The target is ribulose-5-phosphate 4-epimerase from Gammaproteobacteria, possibly a single domain of it: MTEQQLREEMVQIGASLFSRGYATGSAGNLSLLLPDGNLLATPTGACLGELQAQRLSVVTLQGEWISGDKPSKEVTFHRAVYLHNPACKAIVTCTATI

The starting design was a 77-residue minibinder: HRTITLVIIIEERPDPDNPGNAVVTARAYVYDDGRLAGYRARTLRIRKGVRRSVRVTVDLRTDPDMRVTADLQLLVN

In silico complex, binder last:
């Protein structure tokens, strides 16, 4: 898949998670591994139901913010998983306080 | 006062016997206030380009009356 197709897929995944109640408000985040080895990630404070493909964050596995809005704080955790797990292609994090 | 976190990790590996497929593992981790409280993984062989539905249900060790279910739509290219 191209980077643009992955951006659109992330928007659709976020909307699905939000509509199904897995994430509320600005809770929850996603990341996907891009073909070039960088990460596509949801921005900090972003609502999963209102993601915009062109504003998604791009970050290196070394933690450098390349483009888009400021990445989610959970990206540090996501980066560690990708670095230690070569098979990993996607990560979803959802949090609820009860 | 209680925070439940679900983390889903999607892994993809080649299917050595069938190049048109991929071996996909969905790992679901449930944390209860930051402590790992449950884990479940499902591994499937998925034909590339075809969406596959997978359900992963995690029982919480810290609360046996509680379980977390994730319904996933997987697509491998």
């Amino acid at each position: 898949m191209t980077e643009q197709q992955l951006r659109e897929e992330m928007v659709q995944i976020g909307a699905s998670l939000f509509s199904r109640g897995y994430a509320t408000g600005s809770a929850g985040n996603l990341s996907l591994l891009l073909p070039d080895g960088n990460l596509l990630a949801t921005p900090t404070g972003a609502c999963l139901g209102e993601l915009q493909a062109q504003r998604l964050s791009v970050v290196t596995l070394q933690g450098e913010w390349i483009s888009g809005d400021k990445p989610s704080k959970e990206v540090t955790f996501h980066r560690a998983v990708y670095l230690h797990n070569p098979a990993c292609k996607a990560i979803v994090t959802c949090t609820a306080t009860i | 006062h209680r925070t439940i976190t679900l983390v889903i990790i999607i892994e993809e590996r080649p299917d050595p016997d069938n190049p048109g497929n991929a071996v996909v593992t969905a790992r679901a981790y449930v944390y209860d206030d930051g402590r790992l409280a449950g884990y479940r993984a499902r591994t499937l062989r998925i034909r590339k380009g075809v969406r596959r539905s997978v359900r992963v249900t995690v029982d919480l060790r810290t609360d046996p009356d509680m379980r977390v279910t994730a319904d996933l739509q997987l697509l491998v290219n």

The site centered on the target strand running from K89 to I98. The binder's first strand lay alongside it, with R2, I4, L6, I8 and I10 forming a ladder of backbone hydrogen bonds. Binder V7 and I9 met the target's helical F77 and V81, binder E11 to R13 met the loop around target N85 and A87, and D71 in the binder's fifth strand reached target R20. All structures and binding outcomes here were computed, not measured. Each trial made one mutation in the template, meaning the leading design at that point.

Trial 1 was A70I, in the binder's fifth strand, where alanine only grazed target Y22. The mutation was predicted to boost binding, and this design became the template. Isoleucine rested against Y22, and binder L75 gained contact with target M1. The larger hydrophobic side chain probably covered aromatic surface that a methyl group could hardly reach.

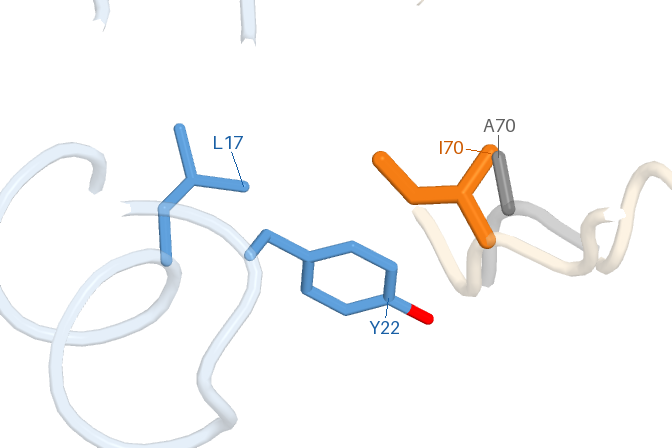
A70I beside target L17 and Y22, with the old side chain in gray, the new one in orange and target residues in blue. Dashes in these pictures mark polar contacts in a single prediction; a bond that most other predictions lack is treated as absent in the text.

Trial 2, R67Q, replaced an arginine in the same strand that had no consistent contact with the target. The design ranked about the same, and the template kept R67. Glutamine did not engage the target either, suggesting that the charge here mattered little to the interface.

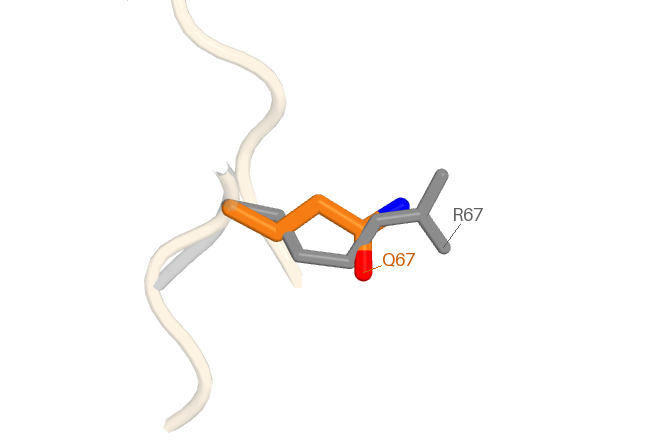
R67Q, with no target residue near enough to draw.

In trial 3, T3P changed a first-strand threonine that brushed target T95, A96 and T97. It was computed to be unfavorable and was dropped. Proline made the same light contacts. Its ring restricts the backbone and removes an amide hydrogen, which may have disturbed this stretch of strand.

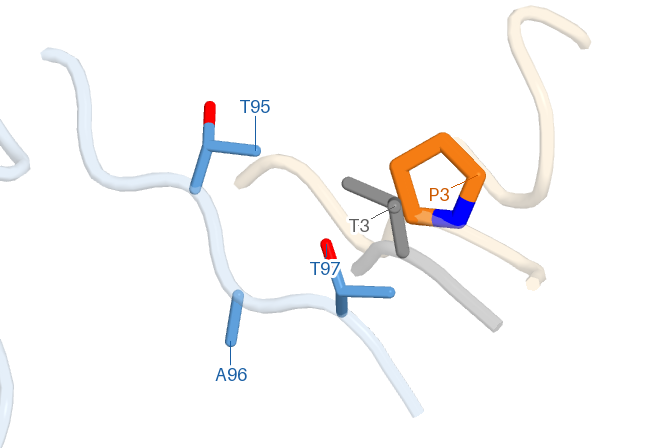
T3P alongside target T95, A96 and T97.

Trial 4 tested E12F at the far end of that strand, where glutamate lay against target K89 and shared a backbone hydrogen bond with target A87. The variant was a poorer predicted binder, so E12 stayed. Phenylalanine kept both contacts, while binder D71 gained a backbone hydrogen bond to target Y22 and binder L75 lost target M1. An acidic side chain plausibly suited the neighboring lysine better than an aromatic ring did.

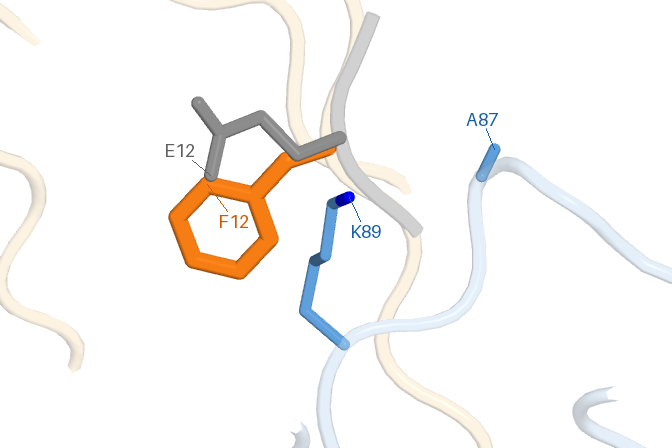
E12F with target A87 and K89.

Trial 5 introduced R2I near the binder's N-terminus, where arginine paired through its backbone with target I98. Predicted binding was greatly diminished, and the mutation was discarded. The backbone bond survived, so the contacts did not explain the loss. Arginine's length or charge may have mattered at this end of the strand.

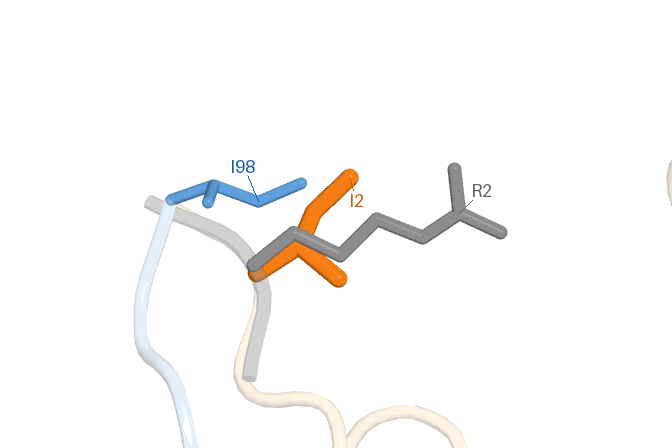
R2I opposite target I98.

Trial 6 was I9P, at a first-strand isoleucine that sat against target V81 and C88. It outperformed the template in silico and took its place. Proline retained V81 but not C88. Binder D71 gained a salt bridge with target R20 and a backbone hydrogen bond to target Y22, while binder T69 lost its bond to Y22 and binder E12 left target K89.

Proline can fit an edge between paired residues when its own amide hydrogen is not needed, and here the bonds to the target came from binder positions 8 and 10. The ring may have shaped the backbone so that the binder seated better elsewhere.

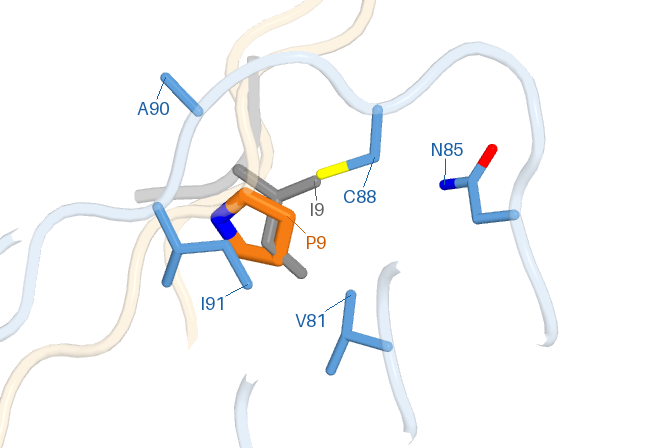
I9P among target V81, N85, C88, A90 and I91.

Trial 7, V7G, removed the first-strand side chain that leaned on target F77. The design ranked far worse and was set aside. Glycine lost F77 and only skimmed target V92 and T93. The likely costs were uncovered hydrophobic surface and a more flexible backbone in the middle of the paired strand.

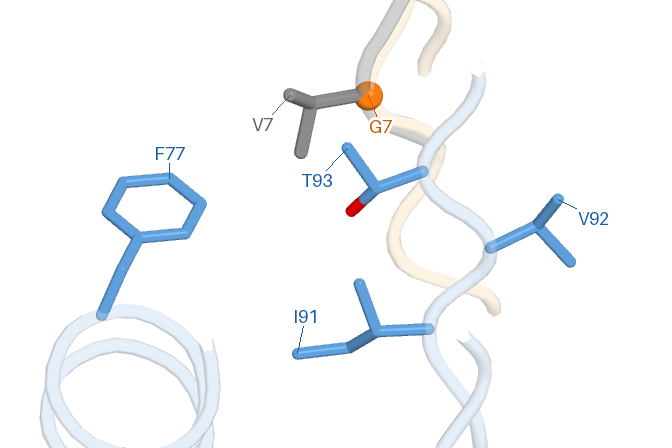
V7G near target F77, I91, V92 and T93.

Trial 8 made E11V in the first strand, where glutamate hydrogen-bonded to target N85 and touched both N85 and A87. This was computed to be strongly unfavorable, and E11 remained. Valine contacted target A87 and C88 but lost N85, while binder E12 regained target K89. A short side chain that branches right beside the backbone may have fitted this loop poorly.

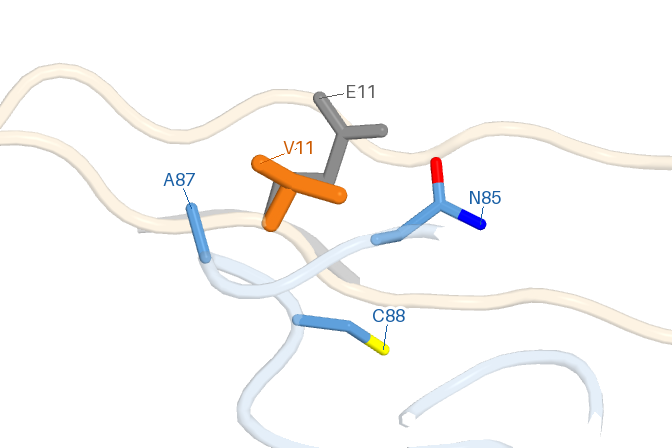
E11V facing target N85, A87 and C88.

Trial 9 tried E11L, again replacing the glutamate bonded to target N85. Predicted binding was essentially unchanged, and the template stood. Like valine, leucine touched target A87 and C88 without bonding to N85. Binder R27 picked up a hydrogen bond to N85 and binder I4 reached target I98, although binder D71 lost its salt bridge. The bond from position 11 was thus dispensable, perhaps because of leucine's longer reach or the compensation from R27.

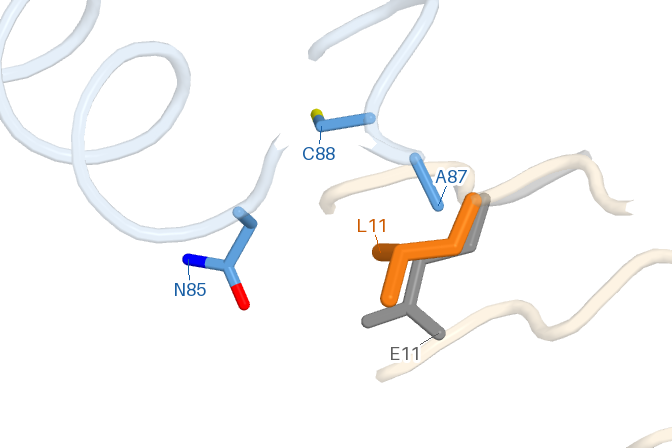
E11L with target N85, A87 and C88.

In trial 10, H1A shortened the binder's first residue, a loop histidine resting on target T97. The mutation was neutral in silico and was not kept. Alanine made only glancing contact with target T97 and I98, so the histidine's packing seemed to contribute little.

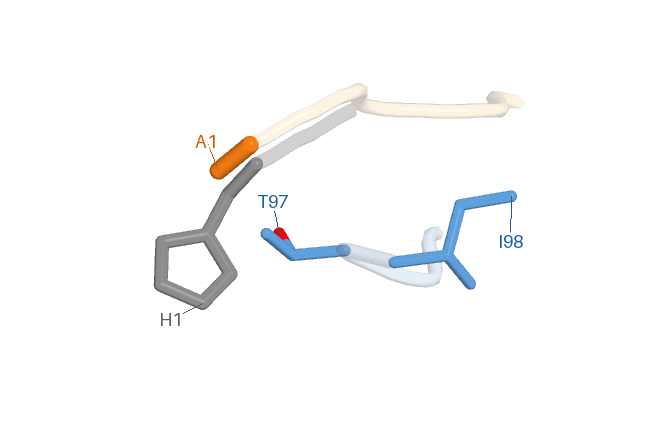
H1A next to target T97 and I98.

Trial 11, E11Q, exchanged the acid that met target N85 and A87 for an amide of similar size. It was predicted to diminish binding and was rejected. Glutamine still hydrogen-bonded to N85 and touched target A87 and C88, so that bond alone was not enough. Lost charge may have contributed, but uncharged leucine had been tolerated, and the contacts offered no single explanation.

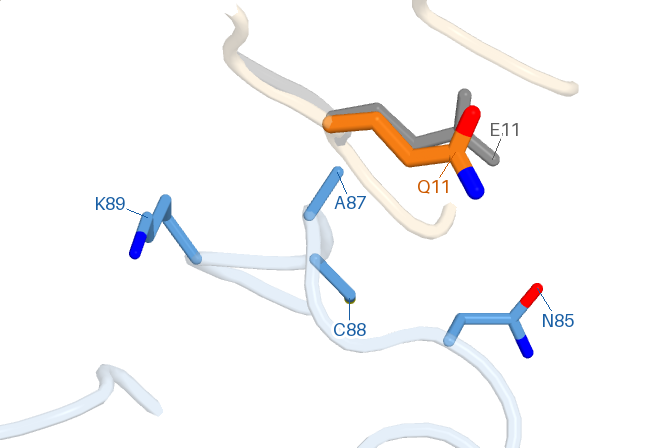
E11Q amid target N85, A87, C88 and K89.

Trial 12 was D71N in the binder's fifth strand. The aspartate formed a salt bridge with target R20, as well as backbone hydrogen bonds to target R20 and Y22. The variant underperformed in silico, leaving D71 in place. Asparagine preserved the hydrogen bonds but not the salt bridge. Since the two side chains are nearly the same shape, the missing charge was the likeliest cause.

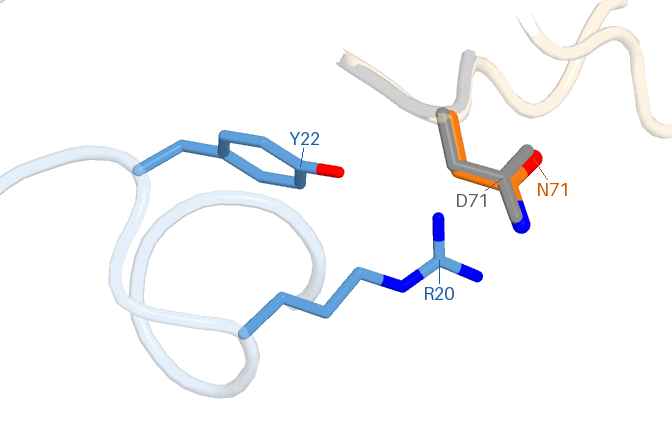
D71N beside target R20 and Y22.

Trial 13 moved one residue along with L72D, at a leucine with no lasting target contact. The result was a much poorer predicted binder and was not carried forward. Aspartate also stayed clear of the target, while binder I4 reached target I98 and binder N77 bonded to the backbone of target M1. These gains did not account for the decline. Aspartate is charged and a weak strand former, so it may have unsettled the binder's own structure.

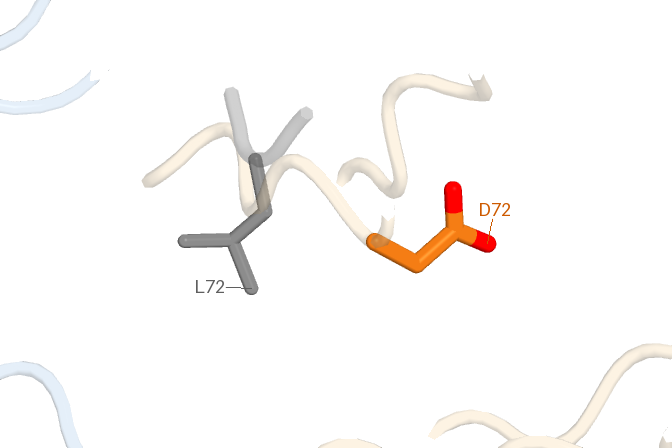
L72D, with the old binder laid onto the new pose and no target residue close enough to draw.

Trial 14, I4V, trimmed one carbon from a first-strand residue whose backbone paired with target A96. The design ranked better and became the new template. Valine kept the bond and nestled against target A96 and I98. Binder T3 also settled onto target T95, and binder L6 onto target C94 and T95. The smaller side chain probably let the strands sit closer while retaining the branching that favors a sheet.

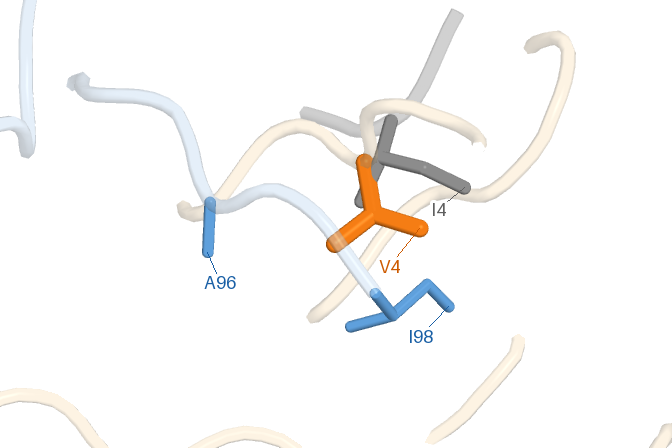
I4V against target A96 and I98.

Trial 15 tested T69Q in the fifth strand, where the current template again showed a backbone hydrogen bond from threonine to target Y22. The mutation left predicted binding about level and was not adopted. Glutamine made the same bond, consistent with an interaction that depended little on the side chain.

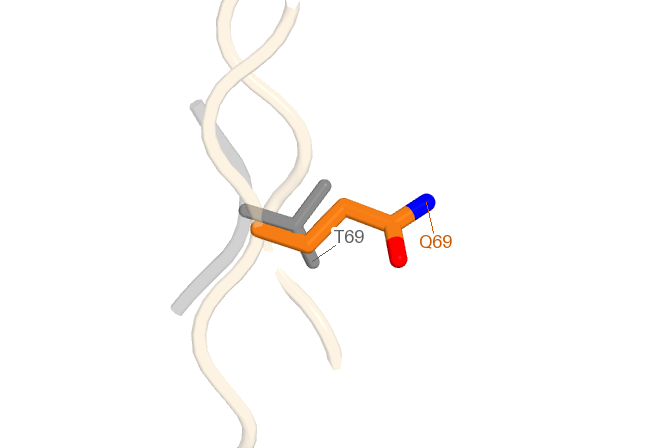
T69Q, with no target residue within drawing range.

In trial 16, I10W enlarged a first-strand residue that touched target A90 and formed backbone bonds with target K89 and A90. It performed comparably in silico, so I10 was retained. Tryptophan preserved those contacts. Elsewhere, binder L72 met target V92, binder L74 met target I13, and binder L75 made a backbone hydrogen bond to target E9. There was apparently room for the ring, but the added contacts brought no net benefit.

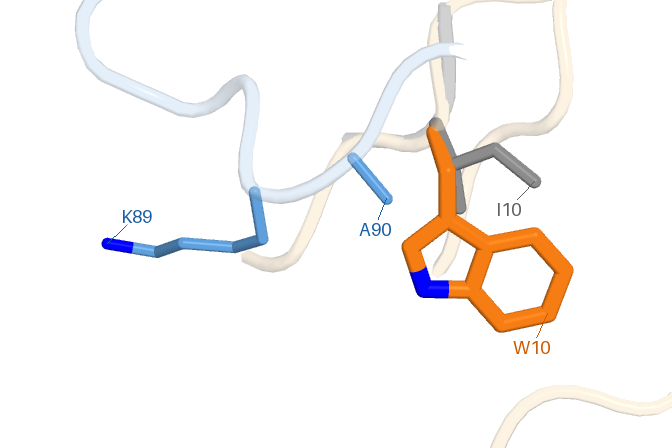
I10W alongside target K89 and A90.

Trial 17 was N77M, at the binder's C-terminal loop residue, which lay against target M1. It ranked on a par with the template, which was kept. Methionine also touched M1, and binder L72 gained target V92. A contact between two chain ends may have been too loose to reward extra hydrophobicity.

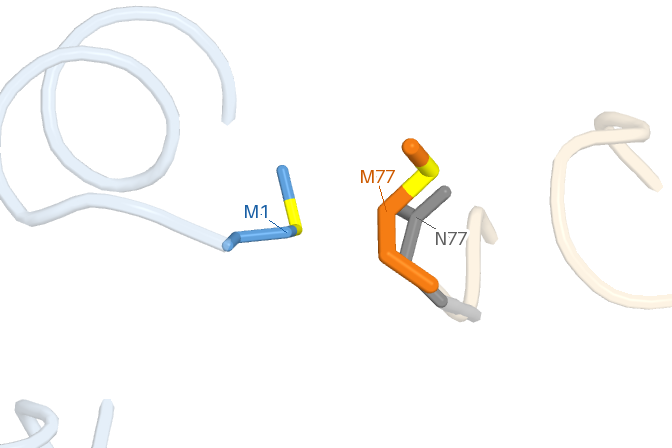
N77M near target M1.

Trial 18, E11Y, put an aromatic ring in place of the glutamate that bonded to target N85 and touched target A87. It was computed to be roughly neutral and was not taken up. Tyrosine lost the hydrogen bond but lay across target N85, A87 and C88. Broader packing may have made up for the polar interaction.

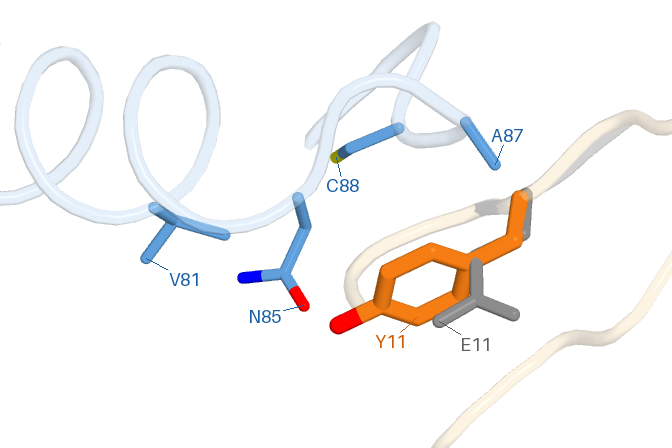
E11Y among target V81, N85, A87 and C88.

The best design overall came from trial 14 and carried A70I, I9P and I4V. It ranked far better than the starting design, and its interface was predicted with confidence.

Its sequence was: HRTVTLVIPIEERPDPDNPGNAVVTARAYVYDDGRLAGYRARTLRIRKGVRRSVRVTVDLRTDPDMRVTIDLQLLVN

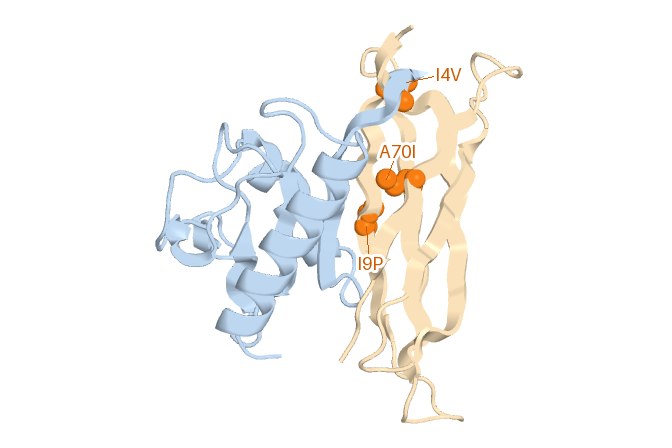
The final complex, with the target in pale blue, the binder in pale orange and side chains that differ from the start as orange spheres.

For this target, the predictions favored a binder strand paired along target A87 to I98 through the backbones of binder positions 2, 4, 6, 8, 10 and 12. They preferred compact side chains at close approaches: valine at 4 by target A96 and I98, valine at 7 on target F77, and proline at 9 by target V81. Arginine was preferred at 2, and glutamate at 12 near target K89. Position 11 accepted glutamate, leucine or tyrosine against the target's N85 loop. In the binder's fifth strand, the predictions favored hydrophobic bulk at 70 for target Y22 and a negative charge at 71 for target R20.

The substitutions to avoid, by the same predictions, were above all isoleucine at 2, glycine at 7, valine at 11 and aspartate at 72, followed by proline at 3, glutamine at 11, phenylalanine at 12 and asparagine at 71. The changes tried at binder positions 1, 10, 67, 69 and 77 made little computed difference.